# Mutations in a minibinder against a DUF427 domain-containing protein

The target is a DUF427 domain-containing protein from Phyllobacteriaceae.

Target sequence: MQQARPSPGFRRNPDKKITVAPHACAVTVSAGSTVLATTRQAKRLEEEGYPPVLYIPFDDIRFAALERTESKSHCPYKGDASYWRLAETGAAPDVMWAYEDPYEEMLAIKDHGAFYADRVTFEEH

Starting binder sequence: GKKRKVFHDGKEYEMTAEEVRQMLREDYGPLITEKEINEALRLHEAGDVEALRAYLKKLQKKYRPPQQ

All structures here, and every shift in binding up or down, are computed predictions that no experiment has checked.

## D27Y

D27Y is predicted to diminish binding. In the binder's first helix, D27 forms a salt bridge with target R12 and rests against target P76. Tyrosine still reaches the proline but has no charge to offer the arginine, and its ring may be too bulky here. The starting design remains the parent sequence.

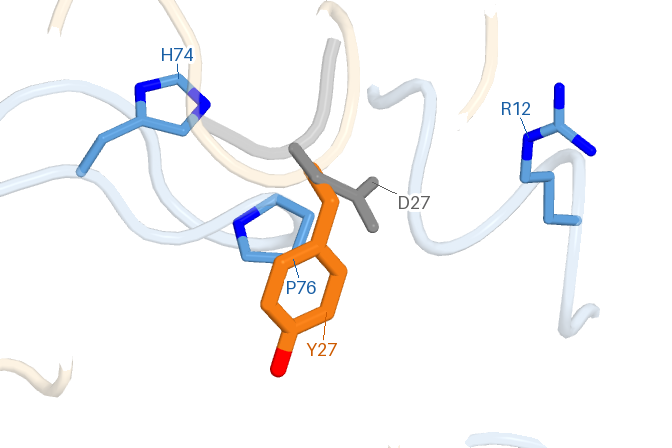
D27Y near target R12, H74 and P76, with the old side chain gray, the new one orange and target residues blue. The close-ups each come from a single predicted structure, whose polar contacts are dashed; only those that persist from model to model count as bonds in the text.

## G29K and Q67N

This candidate, carrying G29K and Q67N, is a poorer predicted binder. K29 settles against target H74, but the shorter amide at 67 gives up hydrogen bonds to target Y83 and Y99 and lies against Y50 instead. That loss is a plausible cause, though the mutations arrive together. Neither is kept.

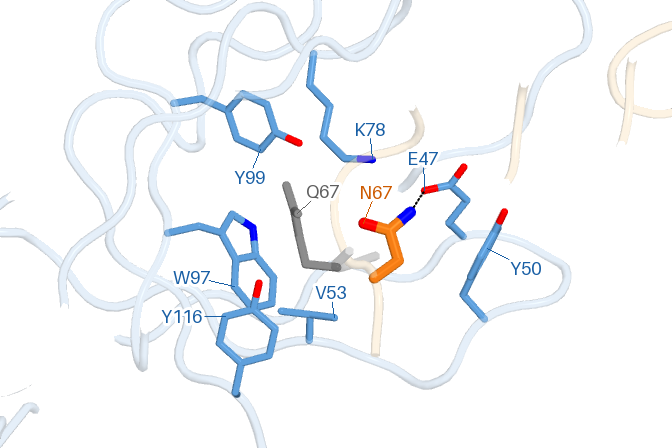
Q67N with target E47, Y50, V53, K78, W97, Y99 and Y116.

## P66F, Q67R and Q68P

Rewriting the binder's tail with P66F, Q67R and Q68P is predicted to be harmful. F66 only grazes target Y83, where proline sat snugly, and R67 trades the glutamine's hydrogen bonds for contact with target Y50. P68 reaches target W97 and Y99, apparently without making up the difference. The parent sequence stands.

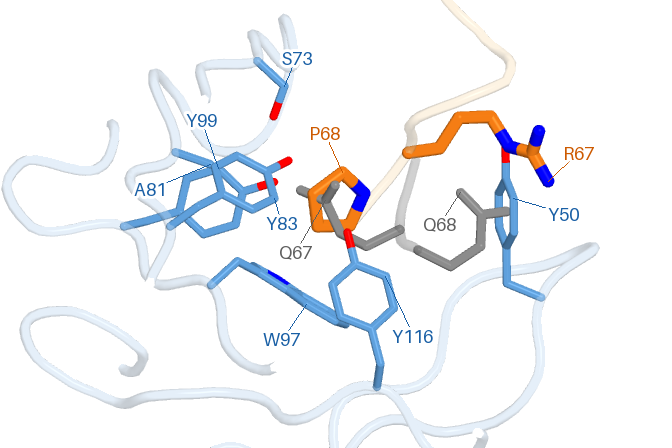
Q67R and Q68P among target Y50, S73, A81, Y83, W97, Y99 and Y116.

## D9S, Y28H and P66M

D9S, Y28H and P66M are together predicted to be tolerated, with no clear gain. Binder positions 9 and 28 have little hold on the target to lose at this stage. M66 leaves target Y83 and merely brushes Y116. The candidate is not adopted.

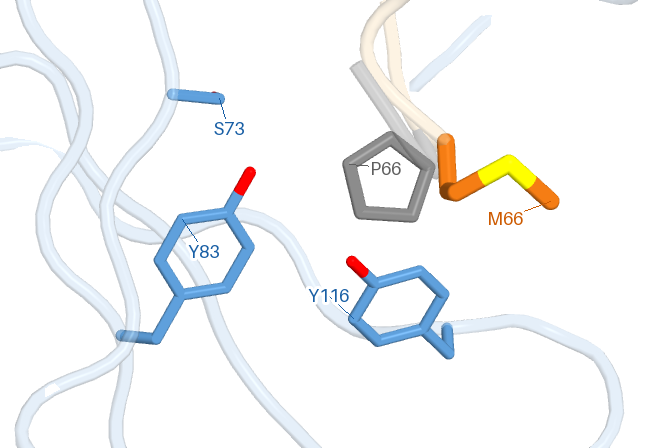
P66M beside target S73, Y83 and Y116.

## G29K and P65G

For G29K with P65G, the predicted effect is neutral. K29 comes near target R5, a like charge, while position 65, at the end of helix 3, stays peripheral. Binder D9 gains a hydrogen bond to target Y77, and the backbones of binder Y63 and target H74 pair up, perhaps offsetting the repulsion. The parent sequence is unchanged.

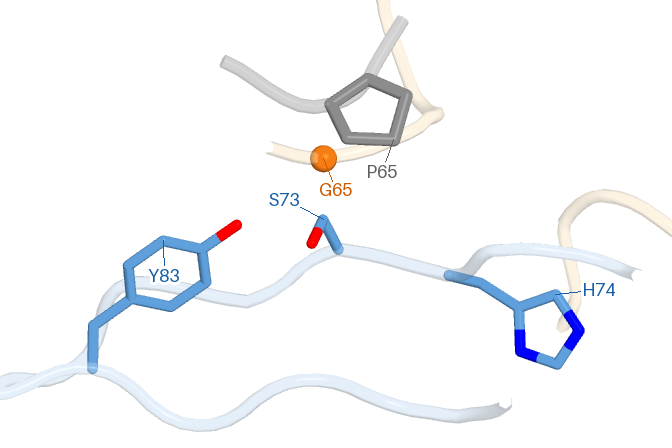
P65G with target S73, H74 and Y83.

## M23Y and D27T

M23Y and D27T, both in helix 1, are predicted to be harmless but no improvement. Tyrosine takes over the methionine's packing against target R12, while threonine gives up the salt bridge. That bridge is thus dispensable in this combination, which suggests that bulk contributed to the D27Y result. Neither mutation is retained.

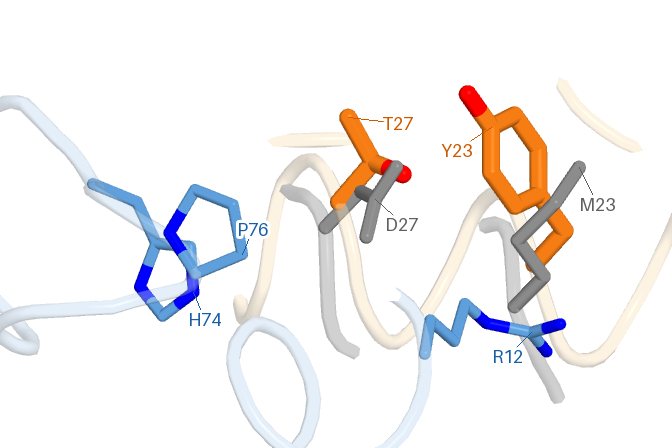
D27T and M23Y near target R12, H74 and P76.

## G29K, Q60D and P65G

The combination of G29K, Q60D and P65G is predicted to boost binding. Binder D9 engages target Y77, and binder Y13 hydrogen-bonds to the backbone of target R12. Only Q60D separates this candidate from the neutral G29K and P65G pair, so it seems to tip the balance. Yet D60, in helix 3, has no lasting contact with the target, leaving the mechanism unclear. This becomes the parent sequence.

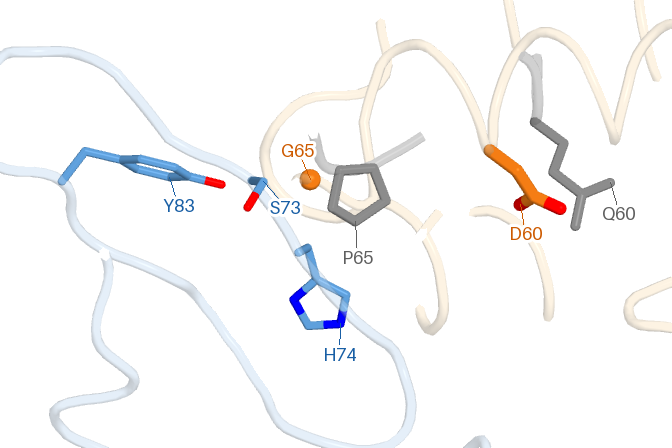
P65G and Q60D, shown with target S73, H74 and Y83.

## L31E, R64K and P66I

L31E, R64K and P66I are predicted to be severely damaging. Loop residue L31 lies against target K72 and S73, and glutamate abandons both. Lysine at 64 still meets target P76, but I66 loses target Y83 and W97, keeping only Y116. The backbone bond from binder Y63 to target H74 also goes. With losses this scattered, no single mutation can be blamed, and all are dropped.

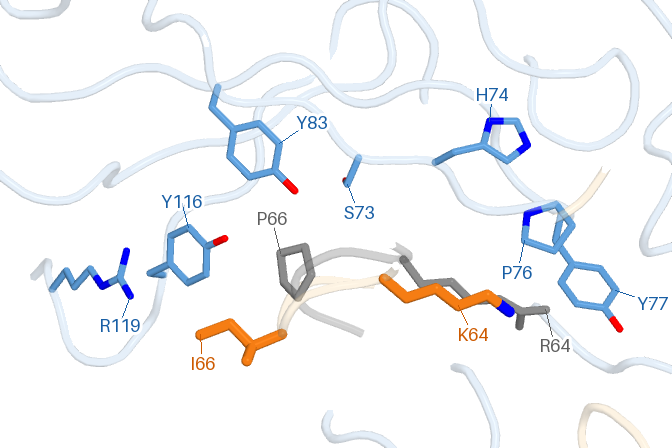
R64K and P66I with target S73, H74, P76, Y77, Y83, Y116 and R119.

## Q22E

Q22E gives a poorer predicted binder. Neither glutamine nor glutamate at this helix 1 position holds on to the target. Binder L31 does slip off target K72 and S73, so the added charge may act indirectly, but the contacts do not show how. Q22 stays.

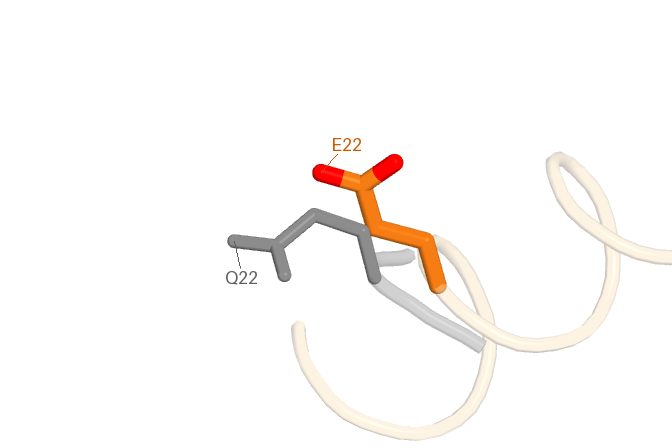
Q22E, with no target residue close enough to draw.

## M23H, D27W and P66Y

With M23H, D27W and P66Y, the predicted effect is strongly negative. The binder can no longer be placed reliably, so its new contacts are unknown. The parent sequence uses M23 and D27 to hold target R12, and P66 to meet target Y83, W97 and Y116; aromatic rings at all these sites may crowd the interface. The candidate is set aside.

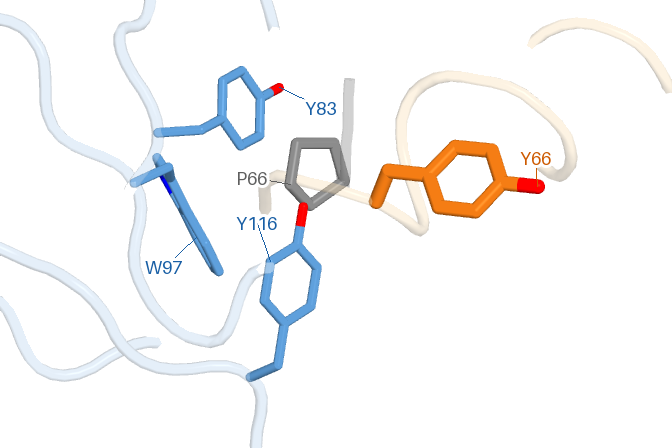
P66Y with target Y83, W97 and Y116.

## D9I, K11G and R64G

Introducing D9I, K11G and R64G is predicted to diminish binding sharply, and no dependable complex emerges. The mutations remove the side chains through which D9 bonds to target Y77, K11 meets target R12 and N13, and R64 rests on target P76. Glycines may also loosen the binder's second strand and third helix. None is carried forward.

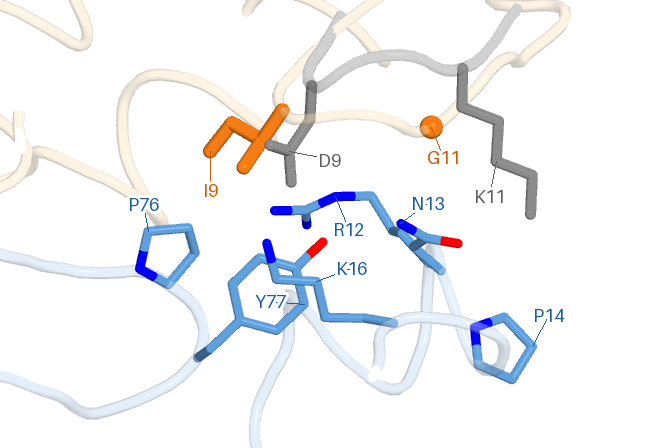
D9I and K11G with target R12, N13, P14, K16, P76 and Y77.

## E26Q, P66A and Q68N

E26Q, P66A and Q68N are predicted to be damaging. In helix 1, the neutral Q26 keeps the backbone bond to target H74 but forfeits salt bridges to target R11 and R12. Alanine at 66 leaves the target's aromatic residues, and N68 only skims target Y116. The binder shifts and L31 disengages, so several losses probably contribute. The parent sequence holds.

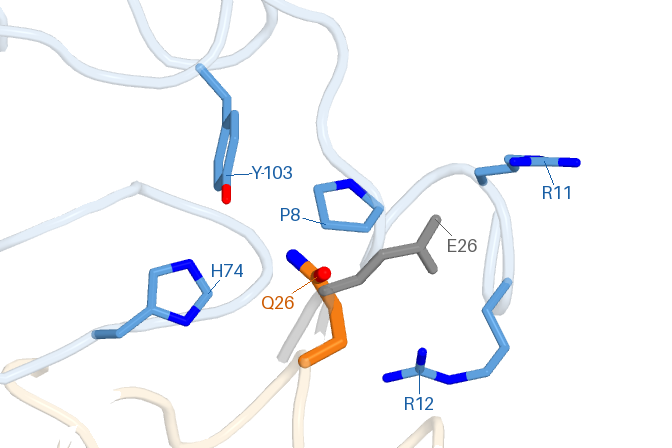
E26Q near target P8, R11, R12, H74 and Y103.

## P66M

On its own, P66M is predicted to be advantageous. Methionine keeps only target Y116 of the proline's aromatic partners, but the binder repositions. D9 gains a salt bridge to target K16 and a backbone bond to N13, and K29 pairs its backbone with that of target H74. Binder R64 now reaches target E47 as well.

Releasing proline's backbone constraint may allow this seating, although alanine and isoleucine, in other combinations, brought no benefit. Nor did P66M alongside D9S and Y28H, so context seems to matter. The candidate is the new parent sequence.

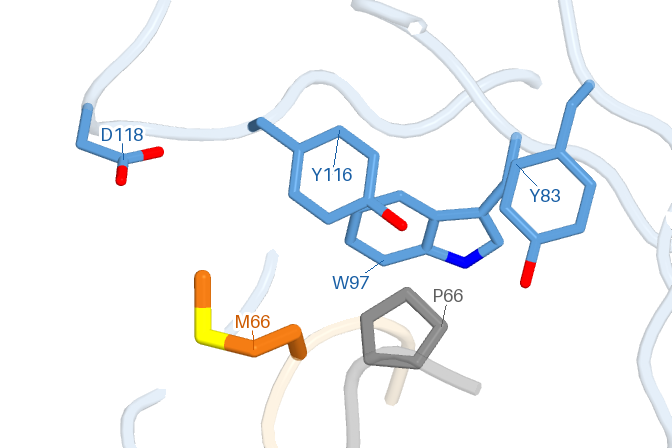
P66M with target Y83, W97, Y116 and D118.

## K29R, R64L and Q68N

K29R, R64L and Q68N make a far poorer predicted binder. The pose changes, with R29 gaining a salt bridge to target D80 and N68 hydrogen-bonding to target Y83 and Y116. However, L64 loses the arginine's salt bridge to target E47 and its packing along C75, P76 and Y77, and binder D9 lets go of target K16. The new bonds apparently cannot replace these anchors, and the candidate is discarded.

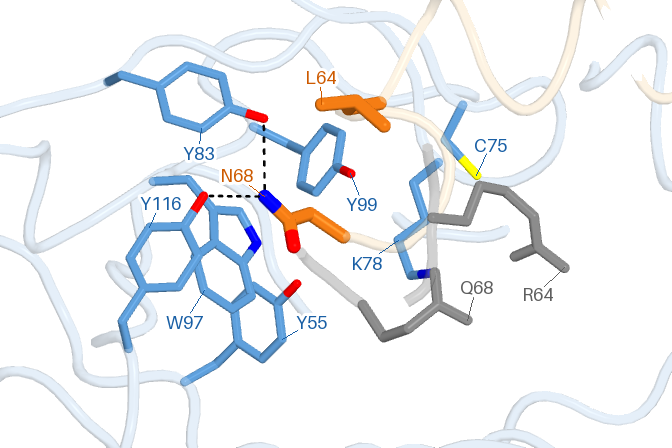
Q68N and R64L with target Y55, C75, K78, Y83, W97, Y99 and Y116.

## H8N and Q67N

H8N with Q67N is predicted to be helpful. N8, in the binder's first strand, makes only glancing contact with target R12. N67 stays against target W97 and hydrogen-bonds to S73, Y83 and Y99, where glutamine offered just a backbone bond to Y99. Q67N went the other way with G29K earlier, so the short amide may suit only the repositioned tail, though H8N could share the credit. Both join the parent sequence.

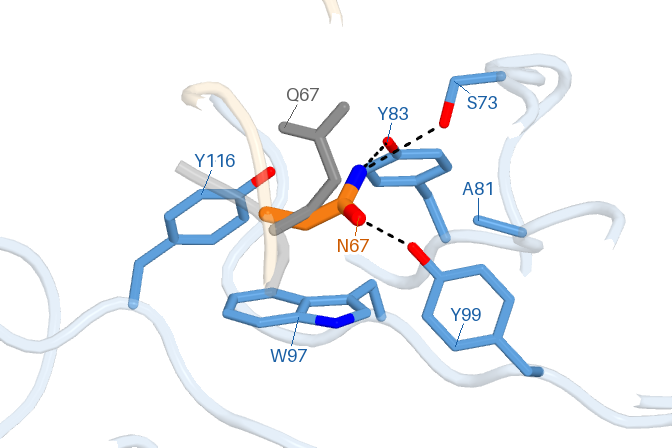
Q67N among target S73, A81, Y83, W97, Y99 and Y116.

## D9W and Q68Y

D9W and Q68Y are predicted to be very harmful, leaving the binding mode unresolved. D9 had been pairing with target K16 and Y77, while Q68 lay against target Y50 with its backbone bonded to Y55 and K78. Tryptophan cannot supply the charge, and either ring may be too large. The parent sequence is kept.

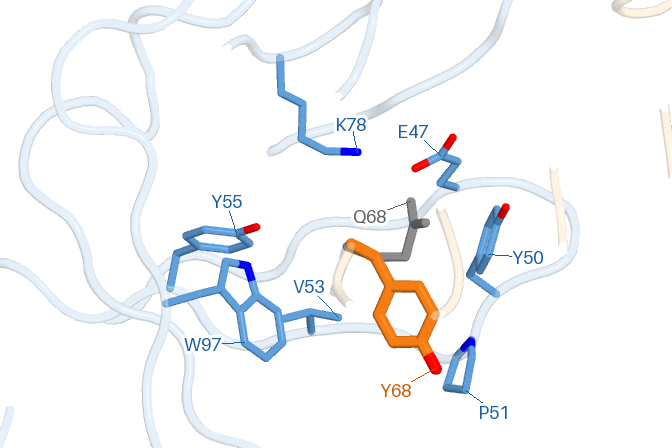
Q68Y with target E47, Y50, P51, V53, Y55, K78 and W97.

## D9F and D60W

The predicted effect of D9F plus D60W is heavily negative, and the modelled placement is again unreliable. By now D60 hydrogen-bonds to target Y50, so both mutations replace a small, engaged carboxylate with a bulky hydrophobic group, a likely mismatch for these polar partners. Both aspartates stay.

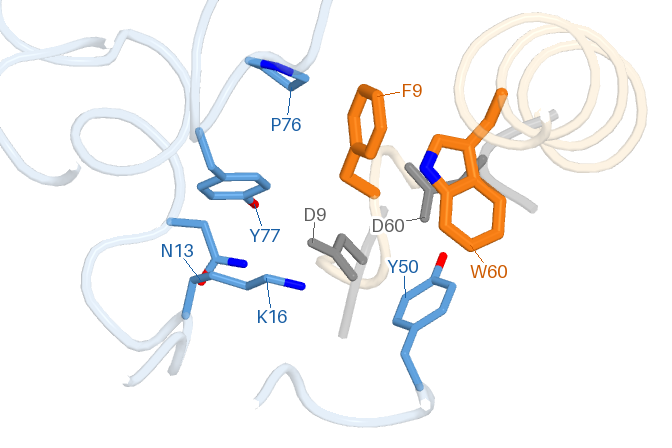
D9F and D60W with target N13, K16, Y50, P76 and Y77.

## E26Q, R64L and M66H

E26Q, R64L and M66H are predicted to diminish binding greatly, with no trustworthy structure to inspect. E26 and M66 bond to target H74 and Y116 through their backbones, which substitution could in principle preserve. Losing the R64 side chain is therefore the likeliest cause, though it is not isolated. The candidate is not taken forward.

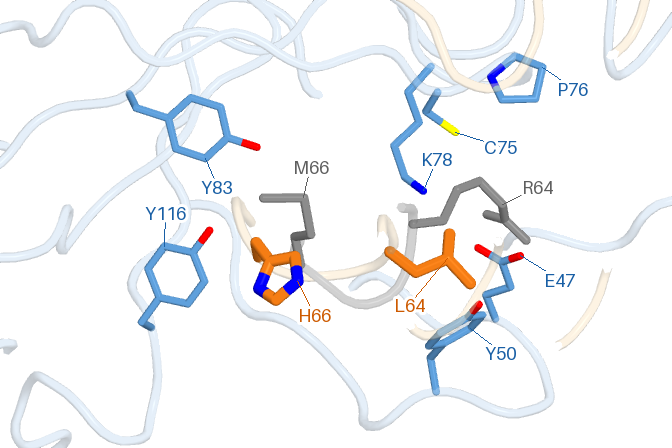
R64L and M66H, superposed on the parent's pose, with target E47, Y50, C75, P76, K78, Y83 and Y116.

## M15D

M15D is predicted to be highly damaging, and the binder finds no convincing position. M15, in strand 2, hardly meets target R12, so direct contact explains little. A short, charged residue that is poorly suited to strands may disturb the binder's own fold. Methionine is retained.

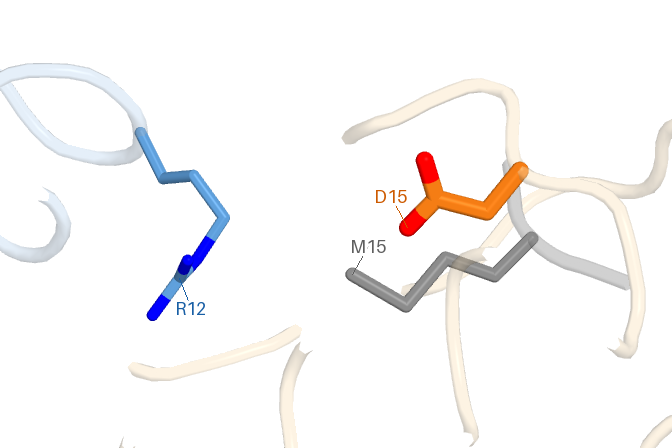
M15D beside target R12.

## What the target wants from a binder

The best design carries H8N, G29K, Q60D, P65G, P66M and Q67N. It is a far better predicted binder than the start, with a confidently modelled interface.

Final binder sequence: GKKRKVFNDGKEYEMTAEEVRQMLREDYKPLITEKEINEALRLHEAGDVEALRAYLKKLDKKYRGMNQ

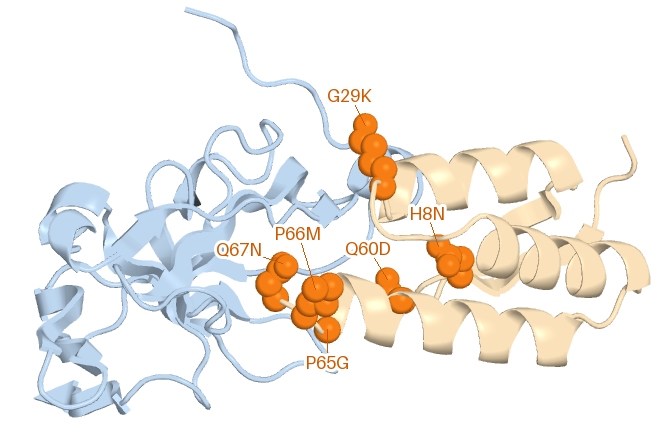
The final complex, with the target pale blue, the binder pale orange and side chains that differ from the start as orange spheres.

The predictions favor surrounding target R12 with the long or aromatic side chains of binder K11, Y13 and M23, plus a compact residue at 27, where aspartate adds a salt bridge. Binder positions 26, 27 and 29 grip target H74 through their backbones, while nonpolar P30 and L31 cover the adjoining K72 and S73.

They also favor an aspartate at 9 for target K16 and Y77, another at 60 for target Y50, and an arginine at 64 that runs along target C75 to Y77 and pairs with E47. Against the target's aromatic patch, the preferred tail has a flexible methionine at 66, a short amide at 67 and glutamine at 68.

Candidates with large hydrophobic residues at 9, 27 or 60, or with any replacement of R64 or Q68, all fare worse in the predictions, although most carry several mutations. Acidic residues at 15 and 22 are also best avoided: each is predicted to be harmful alone, despite having little or no contact with the target.